Client: A phenylalanine on a loop, beside a leucine and a proline, marks the site on this bacterial dinitrogenase iron-molybdenum cofactor biosynthesis domain-containing protein. My binder is a 91-residue minibinder.

Target: MRKEKIAVPTNNPGGLAAERSDHFGHCDTYTVVDIVDGVIARTETANNNGHEEGGCLVPVRKLGELGVEAILVGGIGTRPLQGFAEQGIEVFFAPKALFPDAGSAVDGLLPSKFTVSV

Starting binder: MSAAKREEVLRRLEELWRMIMAVQSRFSAPEVKEALGVIIRLATAAVENEPLDEEDIREARRLVEALEPIPRRPLRRVYDRLMRIDEFRRS

Backbone model:
């Protein structure tokens, strides 16, 4: 049984139909998707509207604490990319212009994450 | 370019990006990530309807050709597909 927890930065209200955020860390919500055996089993939203400003590593630590294993981004700078690597969080790039909502981005990733190796 | 041609370019870029995500899923080696990072920058420029940076084109090719055979094959396919899309959109 394969289980993965994937984060997608999204605009309010979050969820699979939510428009993706332009920035990995300055976003309204993280849409957190639990994948079990190639199927979306659960979708949750995590608020990112705490009003404390921090460096680009604040969201990296937050997602690490949530147990996120991968994040889907349209773009990301070098420092947060390194931070995700240190947390064991894999970064996948999917442009918003081609994959505008969280569901479309996750669907683009799912075949490659769960393709049978034989 | 015409709206119809632009729509076709975007369709081809979506197919290319599914290939990119498949490579991202299969390979974690630093040299693969480096090659793919340059390809992603090029593909992003194409999605944004911008010219490809000639230095990046050369660098992506160099990095892909330096890979071990197993990752080299799929990355070469991605790179070649991107170059064909770029040729199509410029013609």
């Amino acid at each position: 049984m394969r289980k993965e927890k994937i984060a997608v930065p999204t605009n309010n209200p979050g969820g699979l139909a939510a428009e993706r955020s332009d920035h990995f860390g300055h976003c309204d919500t993280y849409t957190v998707v639990d994948i079990v055996d190639g199927v979306i089993a659960r979708t949750e939203t995590a608020n990112n509207n705490g009003h404390e400003e921090g460096g680009c590593l604040v969201p990296v630590r937050k997602l690490g604490e949530l147990g996120v294993e991968a994040i889907l981004v349209g773009g990301i700078g070098t420092r947060p990319l390194q931070g995700f690597a240190e947390q064991g969080i894999e970064v996948f790039f999917a442009p918003k212009a081609l994959f505008p909502d969280a569901g479309s981005a996750v669907d683009g990733l799912l075949p490659s994450k769960f393709t049978v190796s034989v | 370019m015409s709206a119809a041609k632009r729509e076709e370019v975007l369709r081809r870029l979506e197919e290319l990006w599914r290939m990119i995500m498949a490579v991202q899923s299969r390979f974690s080696a630093p040299e693969v990530k480096e090659a793919l990072g340059v390809i992603i920058r090029l593909a992003t420029a194409a999605v944004e309807n911008e010219p490809l940076d000639e230095e990046d084109i050369r660098e992506a090719r160099r990095l892909v050709e330096a890979l071990e055979p197993i990752p080299r094959r799929p990355l070469r396919r991605v790179y070649d597909r991107l170059m064909r899309i770029d040729e199509f959109r410029r013609s």

Consultant: That residue is target F99. Its loop, with P95 and L98, adjoins a strand carrying V91, F92 and F93 and a helix carrying G108, L109 and S112. All structures and binding effects here are predictions from modelled interfaces, with nothing measured. Each step is compared with the reference, the best design so far.

Client: The first step is L13A/M21Q/Q24F, in binder helix 1. L13 touches target L98; M21 meets F99, G108 and L109; Q24 rests on F92 and hydrogen-bonds to the V91 backbone. What happens?

Consultant: The modelled interaction gets much weaker, with no reliable pose. Removing two hydrophobic side chains and a hydrogen bond together probably costs too much.

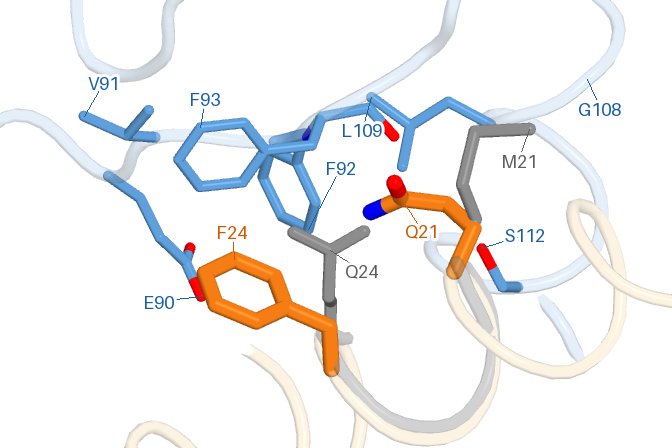
M21Q and Q24F overlaid on the reference pose near target V91, F92 and L109, with old side chains gray, new ones orange and target residues blue. Each close-up shows one of several predicted models, with close polar atoms joined by dashes; the discussion ignores those that don't recur across predictions.

Client: And R18W/A22L? R18 lies against target F99, while A22 grazes S112.

Consultant: The prediction is about level, so the reference stays. In a shifted pose, W18 meets target D107 and G108, and L22 finds no lasting partner. The new packing may offset the loss of M21's contact with F99 and Q24's backbone bond.

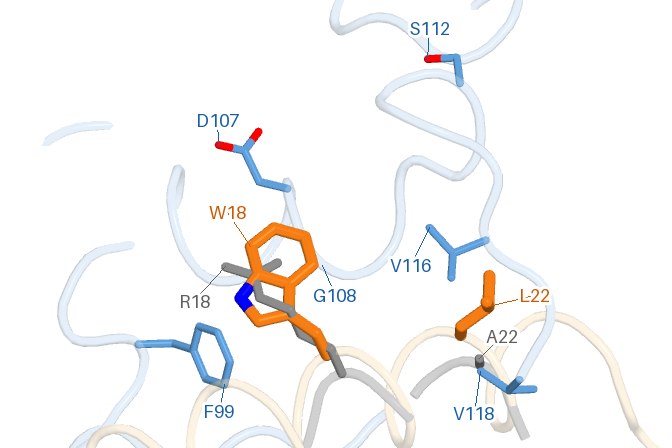
R18W and A22L with target F99, D107, G108 and S112.

Client: What about M21Y alone, replacing the methionine against target F99, G108 and L109?

Consultant: It comes out far ahead in the prediction and becomes the reference. Y21 keeps G108 and L109, adds target F92 and F93, and hydrogen-bonds to the F93 backbone. Its ring seems to bridge strand and helix while its hydroxyl supplies a polar anchor. Binder W17 leaves F93's side chain, but L10 reaches L98, and R18 gains hydrogen bonds to G108 and S112.

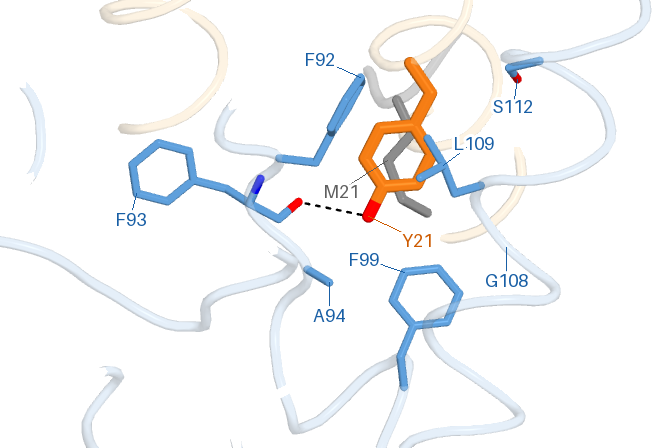
M21Y with target F92, F93, G108 and L109.

Client: Next is E14L/Y21D/Q24H. E14 touches target F99, Y21 spans strand and helix, and Q24 bonds to V91.

Consultant: This falls far behind in the prediction, and no pose is dependable. A short, charged aspartate plausibly suits the tyrosine's hydrophobic surroundings poorly, though any of the mutations could contribute.

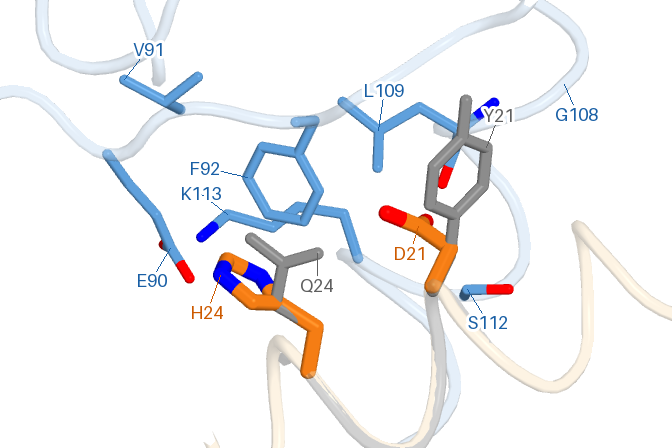
Y21D and Q24H overlaid on the reference pose near target V91, F92 and L109.

Client: How does E14L/R18D/R26D fare? E14 meets target F99, R18 bonds to G108 and S112, and R26 has no regular partner.

Consultant: The modelled interaction weakens greatly. L14 touches target L98 and F99, D18 forms a salt bridge with K113, and D26 stays free. But the pose moves, and Y21 and Q24 lose their bonds to the strand backbone, which may outweigh the new contacts.

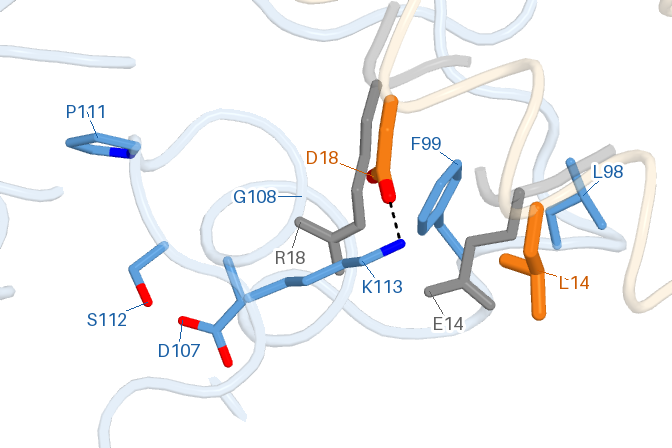
R18D and E14L with target L98, F99 and K113.

Client: Then W17R/R18T/Q24R? W17 covers target P95, L98 and F99 and bonds to the F93 backbone; R18 bonds to G108 and S112, and Q24 to V91.

Consultant: The result is far behind in the prediction, without a trustworthy pose. Putting a charge against the hydrophobic loop is one likely cost, alongside disturbing the hydrogen bonds.

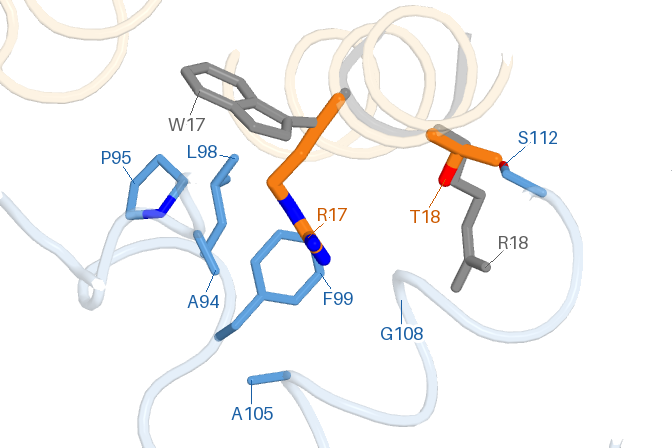
W17R and R18T overlaid on the reference pose near target P95, L98, F99 and G108.

Client: What does R18I do by itself, given the arginine's bonds to target G108 and S112?

Consultant: The modelled interaction gets weaker. I18 only brushes G108, and both bonds are gone. A short, branched side chain probably cannot reach the target helix as well.

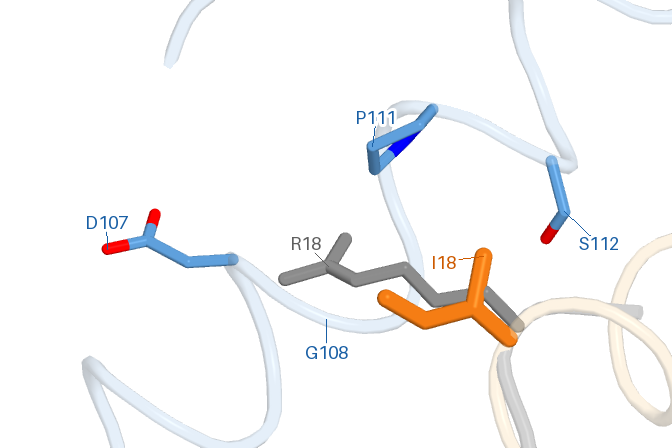
R18I with target D107, G108 and S112.

Client: Consider Y21L/Q24L/V47Y. Y21 and Q24 bond to the target strand, and V47, in binder helix 2, sits against P95 and L98.

Consultant: The design drops far behind in the prediction, with no credible pose. Leucine side chains cannot make those hydrogen bonds, and tyrosine may crowd the loop.

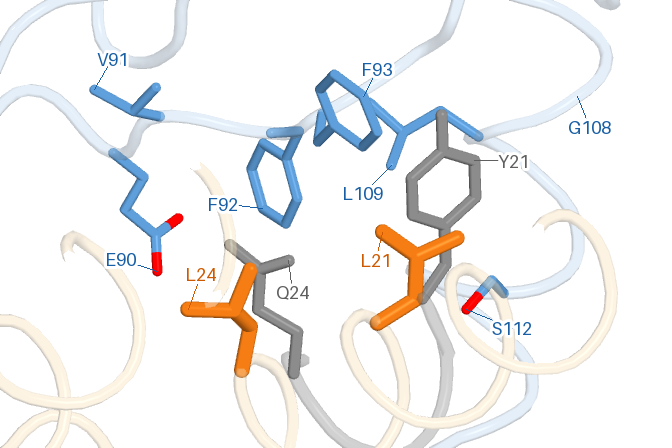
Y21L and Q24L overlaid on the reference pose near target V91, F92 and F93.

Client: And R18G/A22Q/Q24M? R18 bonds to target G108 and S112, A22 skims S112, and Q24 bonds to V91.

Consultant: The modelled interaction is much weaker, and the binder has no settled placement. Glycine may loosen its helix, while methionine lacks glutamine's hydrogen-bonding amide.

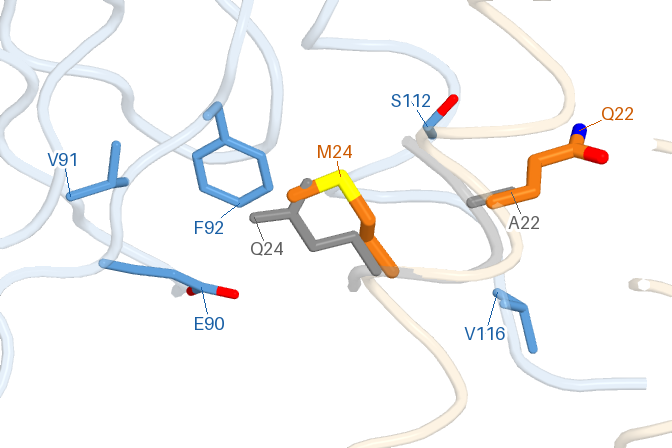
Q24M and A22Q overlaid on the reference pose near target V91, F92 and S112.

Client: R18D/A22N/Q24W changes the same residues, facing target G108, S112 and V91. How does it compare?

Consultant: It also lands far behind in the prediction, its pose uncertain. Aspartate lacks arginine's reach and tryptophan may be too bulky beside the strand, but their effects cannot be separated.

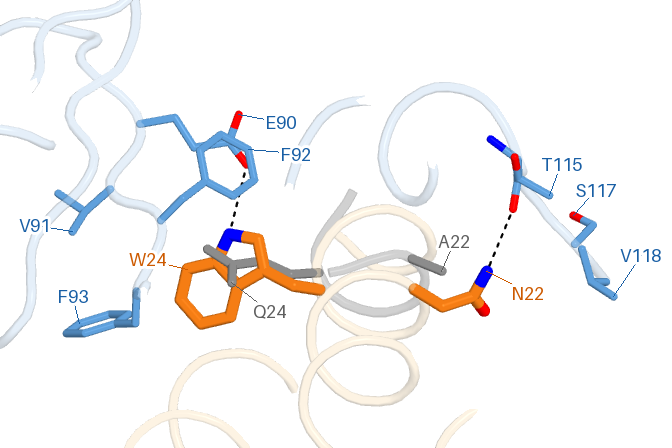
Q24W and A22N overlaid on the reference pose near target E90, V91 and F92.

Client: Now W17F/R76E. W17 covers the target loop and bonds to F93; R76, in binder helix 4, makes no consistent contact.

Consultant: The modelled interaction gets stronger, and both mutations join the reference. F17 keeps target P95, L98 and F99 without the hydrogen bond, and Y21 gains A94, although R18 loses its bond to G108. The smaller ring may fit better beside the tyrosine. E76 makes no steady contact, yet could share the credit.

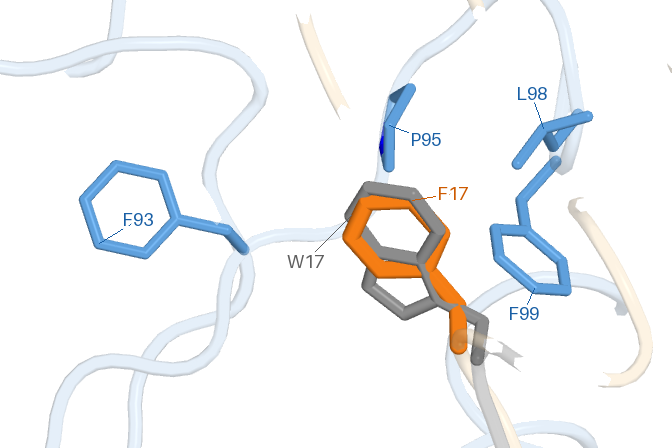
W17F with target F93, P95, L98 and F99.

Client: What about E14V/S25R? E14 touches target F99, and S25 lightly meets F92 and L109.

Consultant: The prediction is essentially unchanged, so neither is kept. V14 adds target L98, while R25 touches F92 and pairs with E4 but approaches the like-charged R2. As the pose shifts, F17 gains F93 and R18 regains its G108 bond, but Y21 loses F93 and A94. Gains and losses apparently cancel.

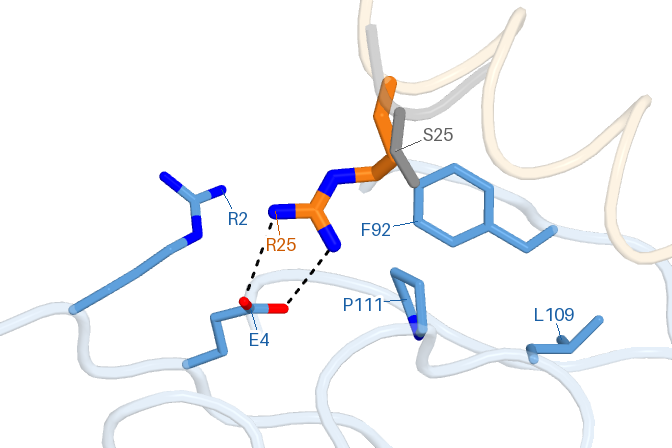
S25R with target R2, E4 and F92.

Client: And E14K/L67A/R84E? E14 lies on target F99; binder L67, in a loop, and R84, in helix 4, have no steady partners.

Consultant: This comes out ahead in the prediction, and all three enter the reference. K14 still touches F99, and A67 and E84 remain uninvolved, so the contacts do not explain the gain.

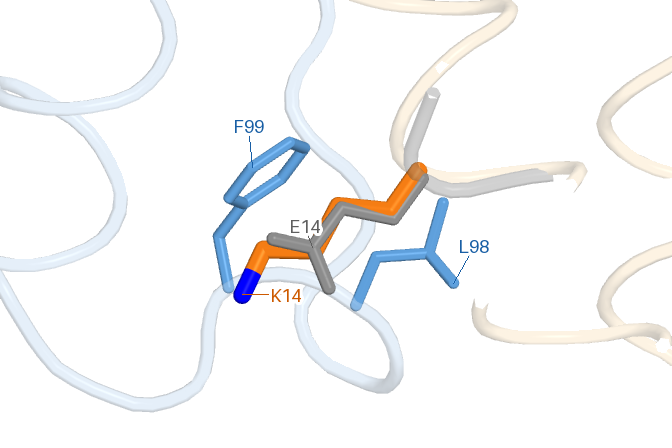
E14K with target L98 and F99.

Client: How about F17V/A22P/Q24Y? F17 covers the target loop, A22 grazes S112, and Q24 now bonds to both E90 and V91.

Consultant: The modelled interaction becomes far weaker. V17 retains only target P95, P22 brushes V116, and Y24 just reaches L81 and V91. K14 gains L98, but Y21 loses G108. Reduced loop coverage, missing hydrogen bonds and a proline within the helix could each contribute.

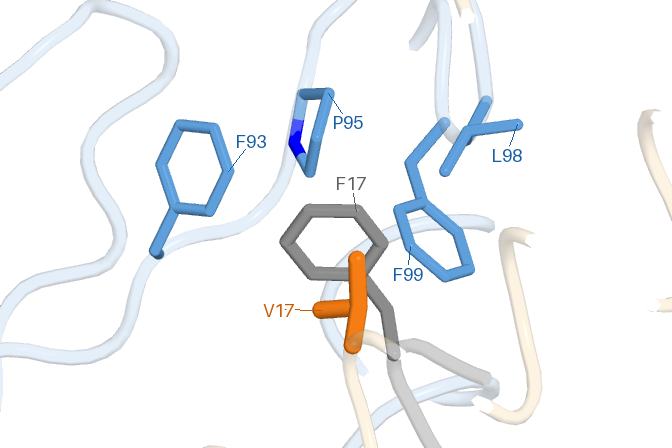
F17V with target P95, L98 and F99.

Client: What of K14L/R18H/S25W? Those residues touch target F99, G108 and K113, respectively.

Consultant: The variant ends up far behind in the prediction. L14 meets target L98 and F99, H18 keeps G108, and W25 lies against F92 and F114, while binder L13 loses L98. With so much packing present, the contacts leave the large drop unexplained.

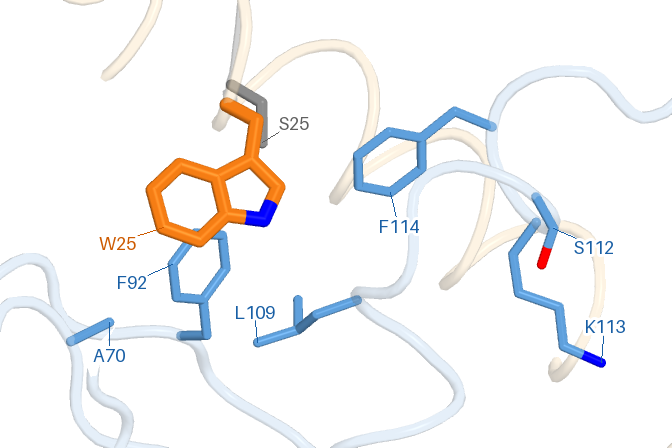
S25W with target F92, K113 and F114.

Client: And Y21R, replacing the ring against target F92, F93, G108 and L109?

Consultant: The modelled interaction gets much weaker. R21 keeps F92 and L109 and forms a salt bridge with target E4, but gives up G108 and F93, including the backbone bond. The pose shifts, R18 meets F114, and Q24 loses its bond to E90. A charge pair seems a poor substitute for the tyrosine's fit.

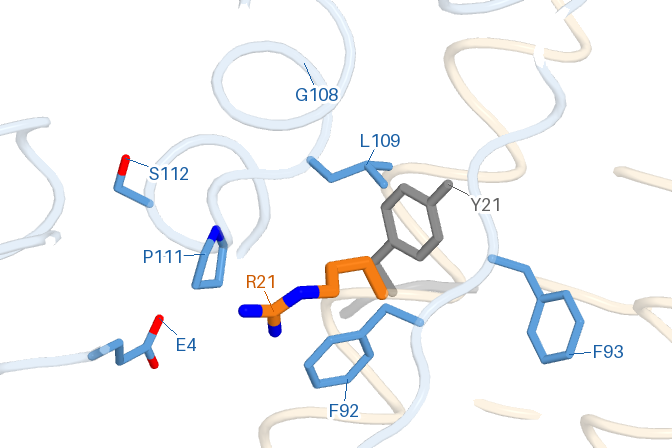
Y21R with target E4, F92, F93 and L109.

Client: Which design is best overall?

Consultant: The one carrying E14K/W17F/M21Y/L67A/R76E/R84E. It is far ahead of the start in the prediction, with a confidently modelled interface.

Its sequence: MSAAKREEVLRRLKELFRMIYAVQSRFSAPEVKEALGVIIRLATAAVENEPLDEEDIREARRLVEAAEPIPRRPLERVYDRLMEIDEFRRS

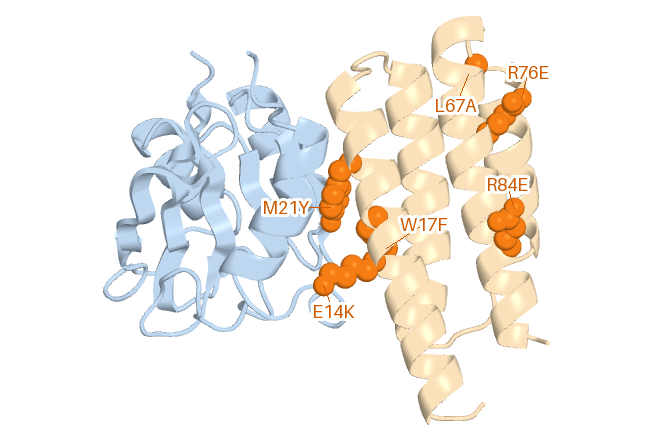
The final complex, with the target pale blue, the binder pale orange and side chains that differ from the start as orange spheres.

Client: So what does this target want from a binder?

Consultant: The predictions most clearly favor tyrosine at binder position 21, packing between target strand and helix and bonding to the F93 backbone. They favor an aromatic ring at 17 over target P95, L98 and F99, with binder L10, L13, K14 and V47 around that loop and I40 on F93. At 18, arginine beats isoleucine beside target G108. Glutamine at 24 bonds to target E90 and V91; every step replacing it falls far behind, though always with other mutations.

The predictions argue against charge at 21, probably against charged or small residues at 17, and against giving up the strand's backbone hydrogen bonds for a salt bridge or extra hydrophobic bulk.